# Side-chain preferences of a nanobody modelled against NblA

The target is NblA from Oscillatoriales, a small cyanobacterial protein involved in the degradation of light-harvesting phycobilisomes. The site considered here is largely helical and mixes charged side chains with aliphatic and aromatic ones.

The target sequence, which may be one domain of the protein, is: MMILDAIYQFPNLTVTDIFSHIYSVGRITQRDRQFIKVALLEQDLSDEEITLIDRLVYAVRRGWLQMID

The starting binder is a 120-residue nanobody (VHH): QVQLVESGGGMVQPGGSLRLSCAASGFTFSLLSMSWVRRAPGKGPEWVSTIMGFGRGTDYADSVKGRFTISRDNAKNTLYLQMNSLKPEDTALYYCAKSVLDIDDDRYYWGQGTQVTVSS

The two are predicted to dock like this:
Amino acid sequence: MMILDAIYQFPNLTVTDIFSHIYSVGRITQRDRQFIKVALLEQDLSDEEITLIDRLVYAVRRGWLQMID
Amino acid sequence: QVQLVESGGGMVQPGGSLRLSCAASGFTFSLLSMSWVRRAPGKGPEWVSTIMGFGRGTDYADSVKGRFTISRDNAKNTLYLQMNSLKPEDTALYYCAKSVLDIDDDRYYWGQGTQVTVSS
Repeated sequence: MMILDAIYQFPNLTVTDIFSHIYSVGRITQRDRQFIKVALLEQDLSDEEITLIDRLVYAVRRGWLQMID
Repeated sequence: QVQLVESGGGMVQPGGSLRLSCAASGFTFSLLSMSWVRRAPGKGPEWVSTIMGFGRGTDYADSVKGRFTISRDNAKNTLYLQMNSLKPEDTALYYCAKSVLDIDDDRYYWGQGTQVTVSS
């Protein structure tokens, strides 16, 4: 398990939790991207949660976050 | 479905100003980042500016900083680009653009574009 993915050992993670983690470490892993993709497809996301995902997409496009595979 | 309709382009002399507008529909405009992208004749697309949802900030390409101002009116679902001190190198087809909401998908929705021509 990657140390960056240790957060997924905790139950009941939200989009807000993942956003805060990614911004704190400045890196976005494949597990993070998978979590977000599933959330968009399968969860009834709030307006705030959608905005946080939009902010992550923009940060990736600007190169502010390191993509980790 | 997402629709983006640009307007406000035209012909101006160097040093002139124009204000572009983009009417948006088919999504919750206020929540999402919106961008301007331009394509000069014979060149690939160039990102110009982005304004984030909920007024969280703006960002500009170095080539337009200090001359262009991006803004939005969420009540009217409208994106704006105020262009001042225009130069011939700003001549391009300007597109209003919205990124797909998927980190792994770098495609954009965009409109038909509005032509800006800066010529003496």

Numbering is sequential along each chain and follows no antibody scheme. Initially, CDR1 lies against target D47, T51 and D54, CDR2 against target T51, R55, Y58 and R62, and CDR3 across a hydrophobic patch bordered by target R33, K37 and R61. All structures and binding effects described here are predicted by computation rather than measured. Each trial modifies the parent sequence, the best design up to that point, and is compared with it.

Trial 1. D106P replaces a CDR3 aspartate that rests against target R61. Computed binding is essentially unchanged, and the parent sequence is kept. The proline only grazes R61, which suggests that neither the charge nor the packing of the aspartate contributes much.

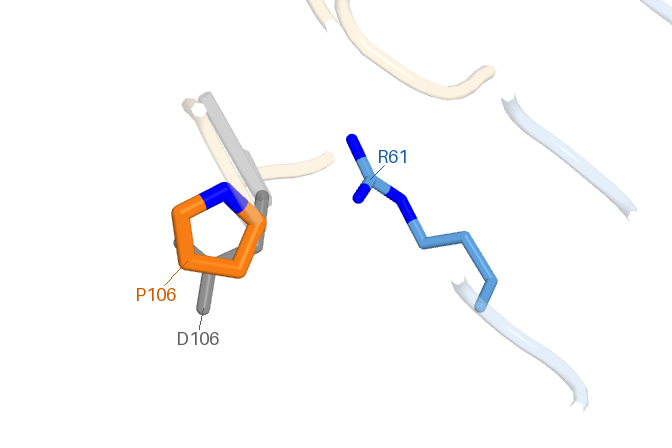
D106P is shown beside target R61, with the old side chain in gray, the new one in orange and the target residue in blue. Dashes in these pictures mark polar contacts in a single prediction; the text goes by what most predictions agree on, which may be fewer bonds.

Trial 2. L32Y+S99D alters a CDR1 leucine lying against target D54 and a CDR3 serine in marginal contact with target V57 and R61. Predicted affinity falls sharply. The variant has no reliable pose from which to read contacts. An aspartate near target D54 could be repelled, but its effect cannot be separated from that of the tyrosine.

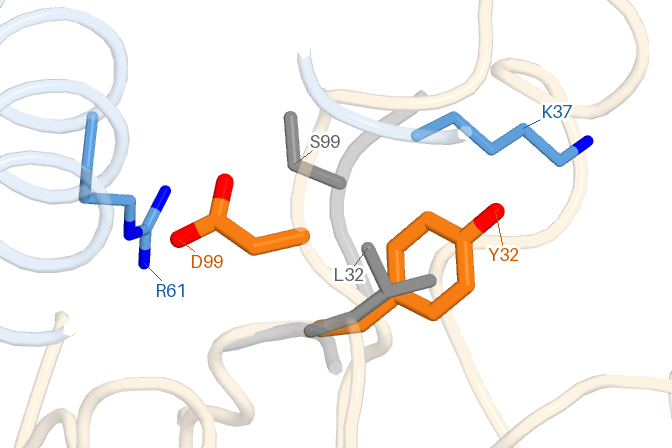
L32Y+S99D is shown with target K37 and R61, the old binder superimposed on the new pose.

Trial 3. S99G removes the side chain of the same serine, at the edge of target V57 and R61. The calculation strongly disfavors the substitution and cannot place the binder with confidence. Such light contacts do not explain the loss; glycine may make the base of CDR3 too flexible.

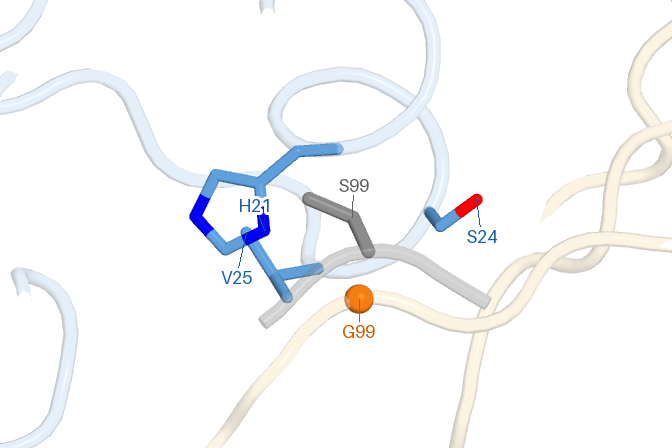
S99G is shown with target H21, S24 and V25, the old binder superimposed on the new pose.

Trial 4. L32F+G57D changes the leucine against target D54 and a CDR2 glycine with no persistent target contact. Computed binding goes up, and both substitutions enter the parent sequence. Binder F32 keeps the D54 contact and reaches target I50, while binder D57 forms a salt bridge with target R55. That arginine also gains a backbone hydrogen bond with binder F54 and is no longer close to the like charge of binder R56. Broader hydrophobic packing and better charge pairing may both contribute.

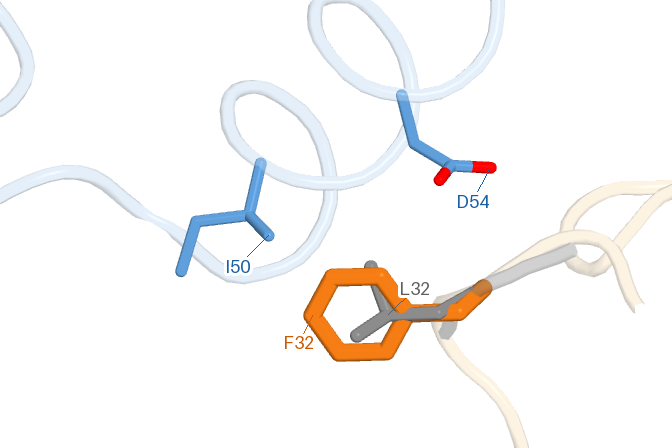
L32F is shown with target I50 and D54.

Trial 5. L101I+D105N modifies a CDR3 leucine seated on target L40, I53 and D54, and an aspartate that has a backbone hydrogen bond with target R61. Predicted affinity stays about level, so the pair is not adopted. Binder I101 retains L40 and D54 but loses I53, and binder N105 preserves the backbone bond, which apparently needs no negative charge. Target R61 exchanges its hydrogen bond with binder I103 for bonds with binder S99 and V100, so small gains and losses may cancel.

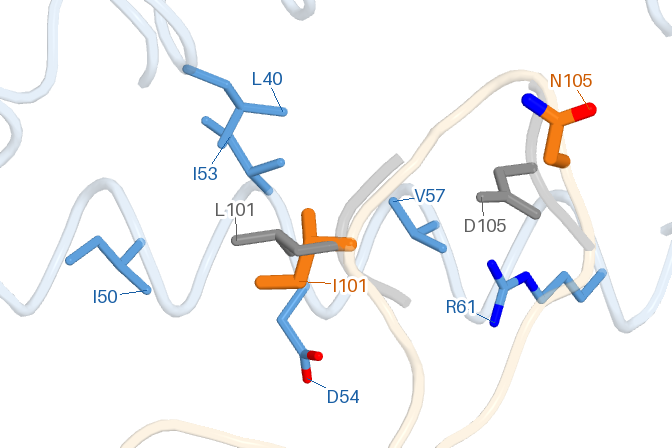
L101I+D105N is shown with target L40, I50, I53, D54, V57 and R61.

Trial 6. G55N+Y108F involves a CDR2 glycine that brushes target R55 and a CDR3 tyrosine that brushes target R61. The pair is predicted to impair binding severely, and no dependable complex emerges. The glycine's backbone freedom or the tyrosine's hydroxyl may support loop shape, although neither is tested alone.

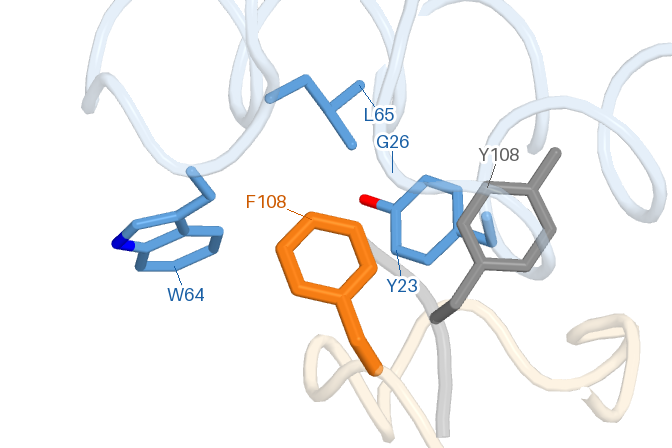
Y108F is shown with target Y23, G26, W64 and L65, the old binder superimposed on the new pose.

Trial 7. F54L+L101R replaces a CDR2 phenylalanine, which contacts target T51 and has a backbone hydrogen bond with target R55, and the leucine on target L40, I53 and D54. Computed binding goes down steeply, leaving the pose uncertain. Placing arginine in a mostly hydrophobic patch is a plausible cause, though the change at position 54 may share responsibility.

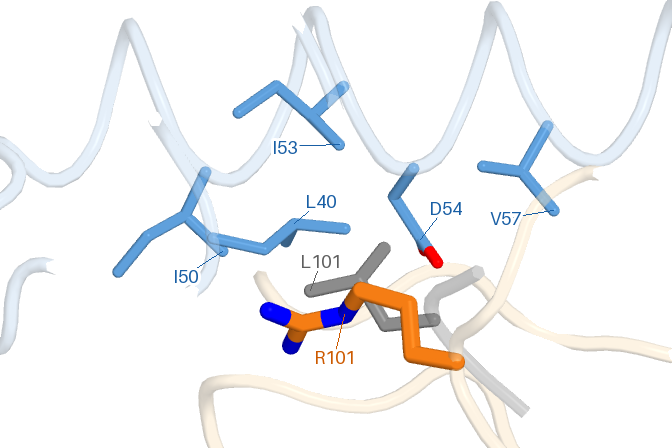
L101R is shown with target L40, I50, I53, D54 and V57.

Trial 8. Y108D changes only the tyrosine at the fringe of target R61. Predicted affinity falls far below that of the parent sequence, and the binder's placement is unreliable. The loss is out of proportion to the original contact, suggesting that the tyrosine helps organize CDR3.

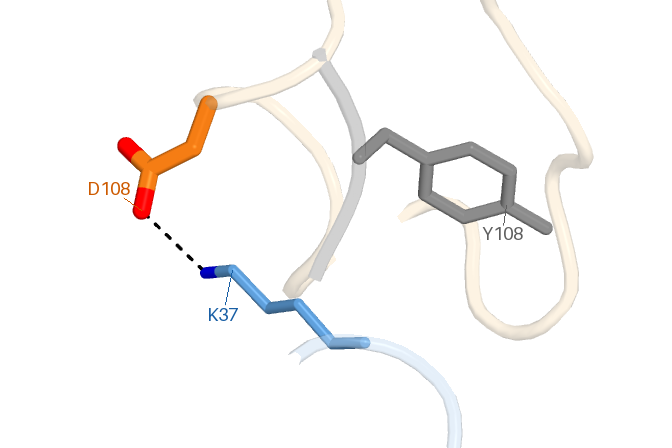
Y108D is shown with target K37, the old binder superimposed on the new pose.

Trial 9. I103W enlarges a CDR3 residue that lies against target R33, I36 and V60 and has a backbone hydrogen bond with target R61. The substitution is disfavored by the calculation. Tryptophan additionally reaches target I28, L56 and V57, but binder D104 loses its salt bridge with target R33, and the contacts around R61 rearrange. The large ring seems to gain coverage at the expense of its neighbours.

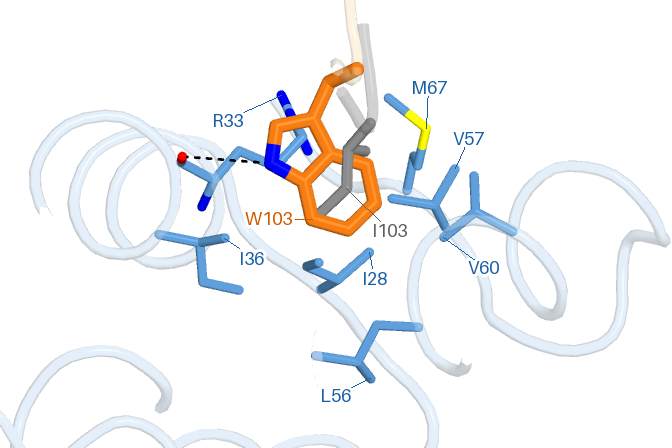
I103W is shown with target I28, R33, I36, L56, V57, V60 and M67.

Trial 10. I103W+Y108D combines the preceding substitutions, at the isoleucine on target R33, I36 and V60 and the tyrosine near target R61. There is a large fall in predicted affinity, with no trustworthy pose. The result resembles Y108D alone, so the tryptophan evidently offers no rescue.

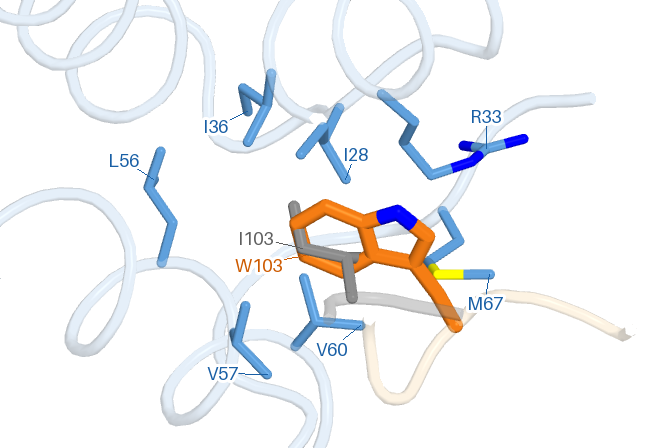
I103W is shown in the double variant with target I28, R33, I36, L56, V57, V60 and M67.

Trial 11. F54D+D59Y alters the phenylalanine by target T51 and R55, and a CDR2 aspartate that hydrogen-bonds to target Y58 and pairs with target R62. The combination is predicted to improve binding and is carried forward. Binder D54 only skims R55, whereas binder Y59 lies against target Y58 and W64. Elsewhere, binder L31 gains target I50, and the backbone bonds to target R61 from binder D102 and I103 give way to one from V100. Aromatic packing may outweigh the lost salt bridge, but neither substitution can be credited alone.

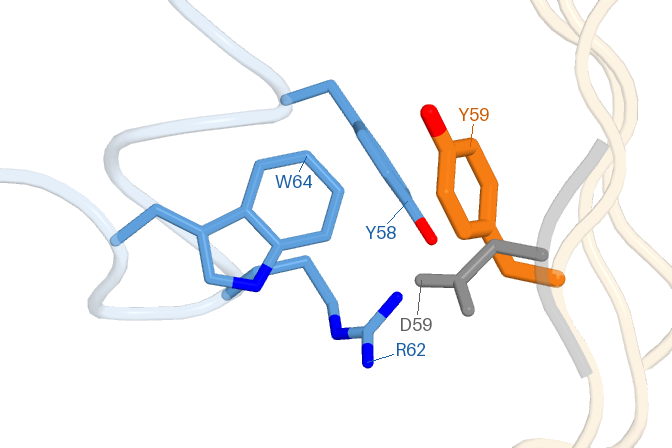
D59Y is shown with target Y58, R62 and W64.

Trial 12. L31W+M52D replaces a CDR1 leucine, which contacts target D47 and I50 and has a backbone hydrogen bond with T51, and a CDR2 methionine lying across target R55 and Y58. Computed binding goes down greatly, and the interface cannot be modelled with confidence. Tryptophan may be too bulky, or the short, charged aspartate may fail to replace the methionine's packing.

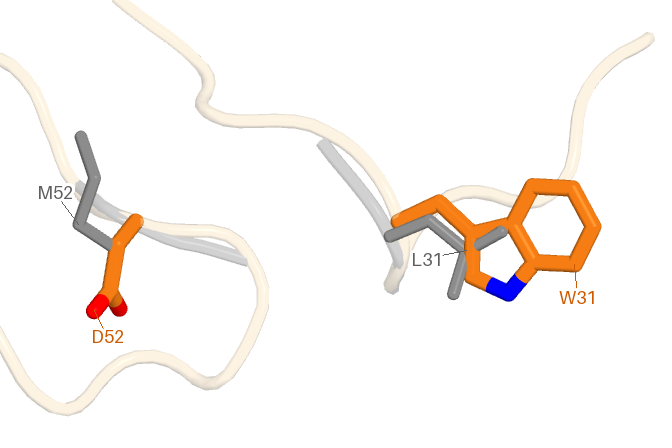
L31W+M52D is shown with the old binder superimposed on the new pose and no target residue near enough to draw.

Trial 13. D57L+Y59F changes the aspartate paired with target R55 and the tyrosine against target Y58 and W64. The calculation heavily disfavors this variant. Binder F59 keeps both aromatic neighbours, but binder L57 makes no lasting contact, and binder M52 separates from R55. These changes point to the lost salt bridge, without excluding a role for the tyrosine hydroxyl.

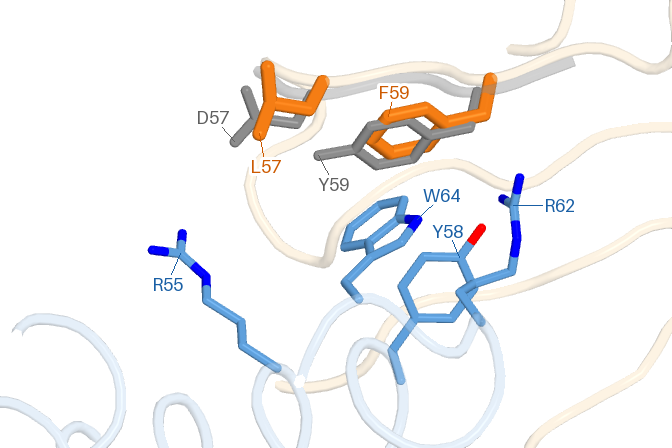
D57L+Y59F is shown with target R55, Y58, R62 and W64.

Trial 14. S99M lengthens the serine that now sits just within reach of target D54, V57 and R61. Predicted affinity rises, and methionine joins the parent sequence. It packs against all of these residues and target Y58, while binder L101 gains contact with V57. The flexible, nonpolar side chain probably fills space along the helix that serine leaves empty.

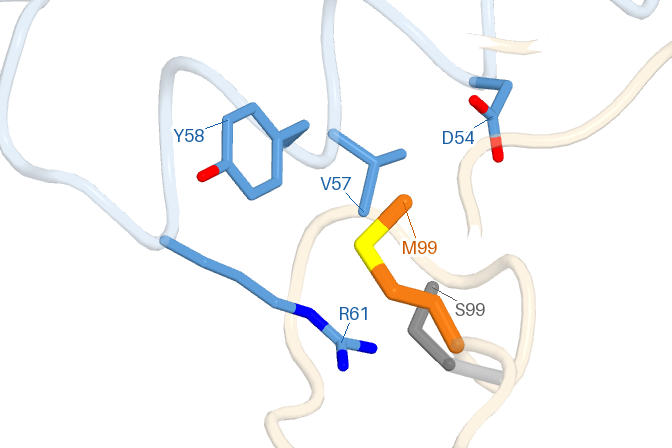
S99M is shown with target D54, V57, Y58 and R61.

Trial 15. D57Q+Y59S returns to the salt-bridge partner of target R55 and the ring beside target Y58 and W64. The pair is predicted to impair binding greatly. Binder Q57 scarcely reaches R55, and binder S59 trades aromatic packing for hydrogen bonds to target Y58 and R62. Binder T50 also loses its hydrogen bond to Y58, and binder M52 its contact with R55. Neutral polar groups appear to be poor replacements for the charge and ring together.

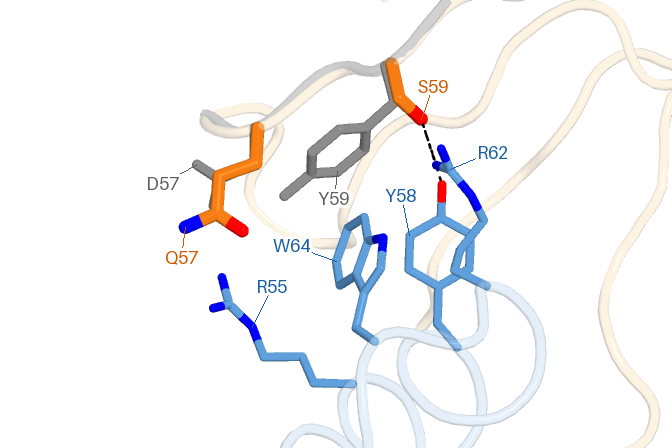
D57Q+Y59S is shown with target R55, Y58, R62 and W64.

Trial 16. M99P+I103L alters the methionine on target D54, V57, Y58 and R61, and the isoleucine now on target I28, R33, K37, V57 and V60. Computed binding goes down. Binder L103 remains well packed, exchanging K37 for target I36 and L56, but binder P99 only grazes D54 and R61, and binder T50 loses its hydrogen bond to Y58. Lost methionine packing is the likelier cause, although it is not isolated.

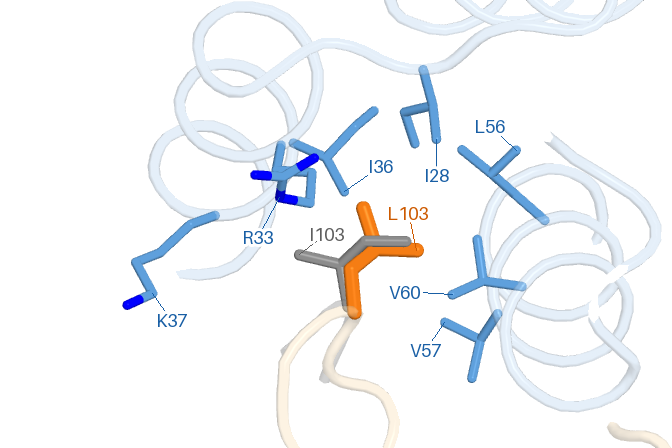
I103L is shown with target I28, R33, I36, K37, L56, V57 and V60.

Trial 17. I103E puts a carboxylate in place of the isoleucine contacting target I28, R33, K37, V57 and V60. Predicted affinity falls steeply. Glutamate makes only glancing contact with target R33 and Q34, and binder L101 loses target I53. Despite the basic residues nearby, this position seems to depend on nonpolar packing.

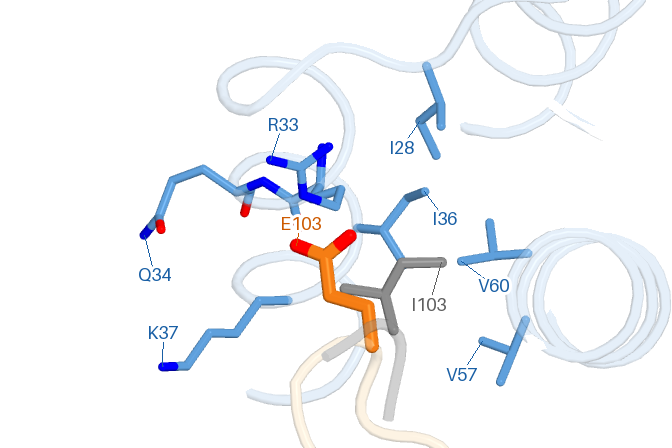
I103E is shown with target I28, R33, Q34, I36, K37, V57 and V60.

Trial 18. L31H replaces the leucine that rests on target D47 and I50 and has a backbone hydrogen bond with target T51. The calculation disfavors the substitution. Histidine keeps the packing and hydrogen-bonds to D47, and binder Y108 settles against target R61, but the T51 bond disappears. That loss, or the cost of partly burying a polar ring, may outweigh the gains.

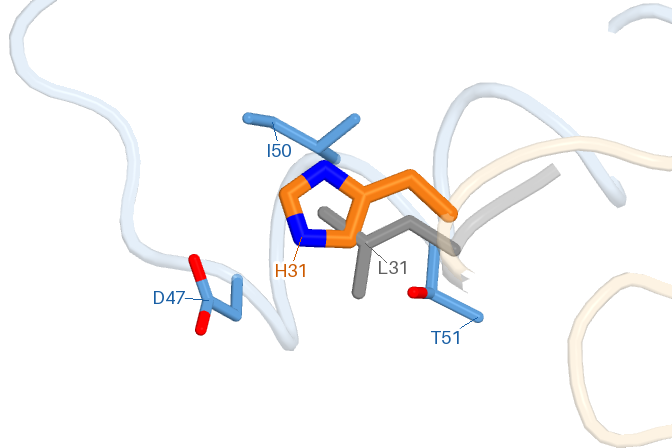
L31H is shown with target D47, I50 and T51.

The best design overall comes from trial 14 and carries L32F+F54D+G57D+D59Y+S99M. Its interface is confidently modelled, and its computed binding is far above that of the starting nanobody.

Its sequence is: QVQLVESGGGMVQPGGSLRLSCAASGFTFSLFSMSWVRRAPGKGPEWVSTIMGDGRDTYYADSVKGRFTISRDNAKNTLYLQMNSLKPEDTALYYCAKMVLDIDDDRYYWGQGTQVTVSS

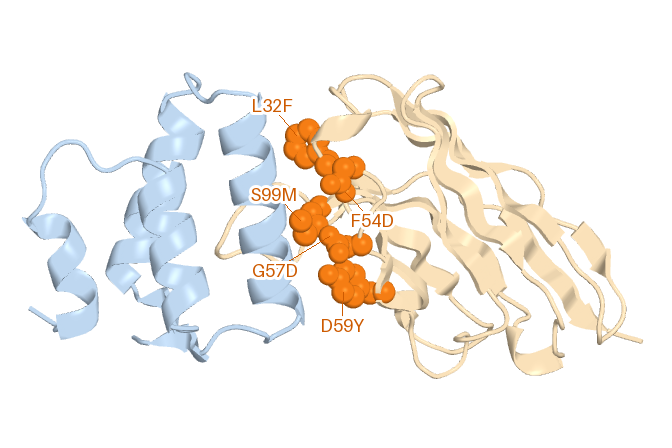
The final complex is shown with the target in pale blue, the binder in pale orange and the side chains that differ from the start as orange spheres.

Against this target, the predictions favor nonpolar packing along the helical face, with acidic partners for its flanking basic residues. In CDR1 they favor leucine at 31 and phenylalanine at 32 beside target I50, with binder S33 hydrogen-bonded to target D54. In CDR2 they favor methionine at 52, aspartate at 57 opposite target R55, and tyrosine at 59 against target Y58 and W64. The preferences at 32, 52, 57 and 59 rest on paired substitutions.

In CDR3, methionine at 99 is the one individually isolated gain in computed binding. Leucine or isoleucine at 101 and isoleucine at 103 cover the hydrophobic patch, binder D104 pairs with target R33 and K37, and backbone hydrogen bonds hold target R61. The predictions argue against glycine at 99, glutamate or tryptophan at 103, histidine at 31, and variants that remove the charge at 57. They also favor retaining binder Y108, even though it makes little direct contact with the target.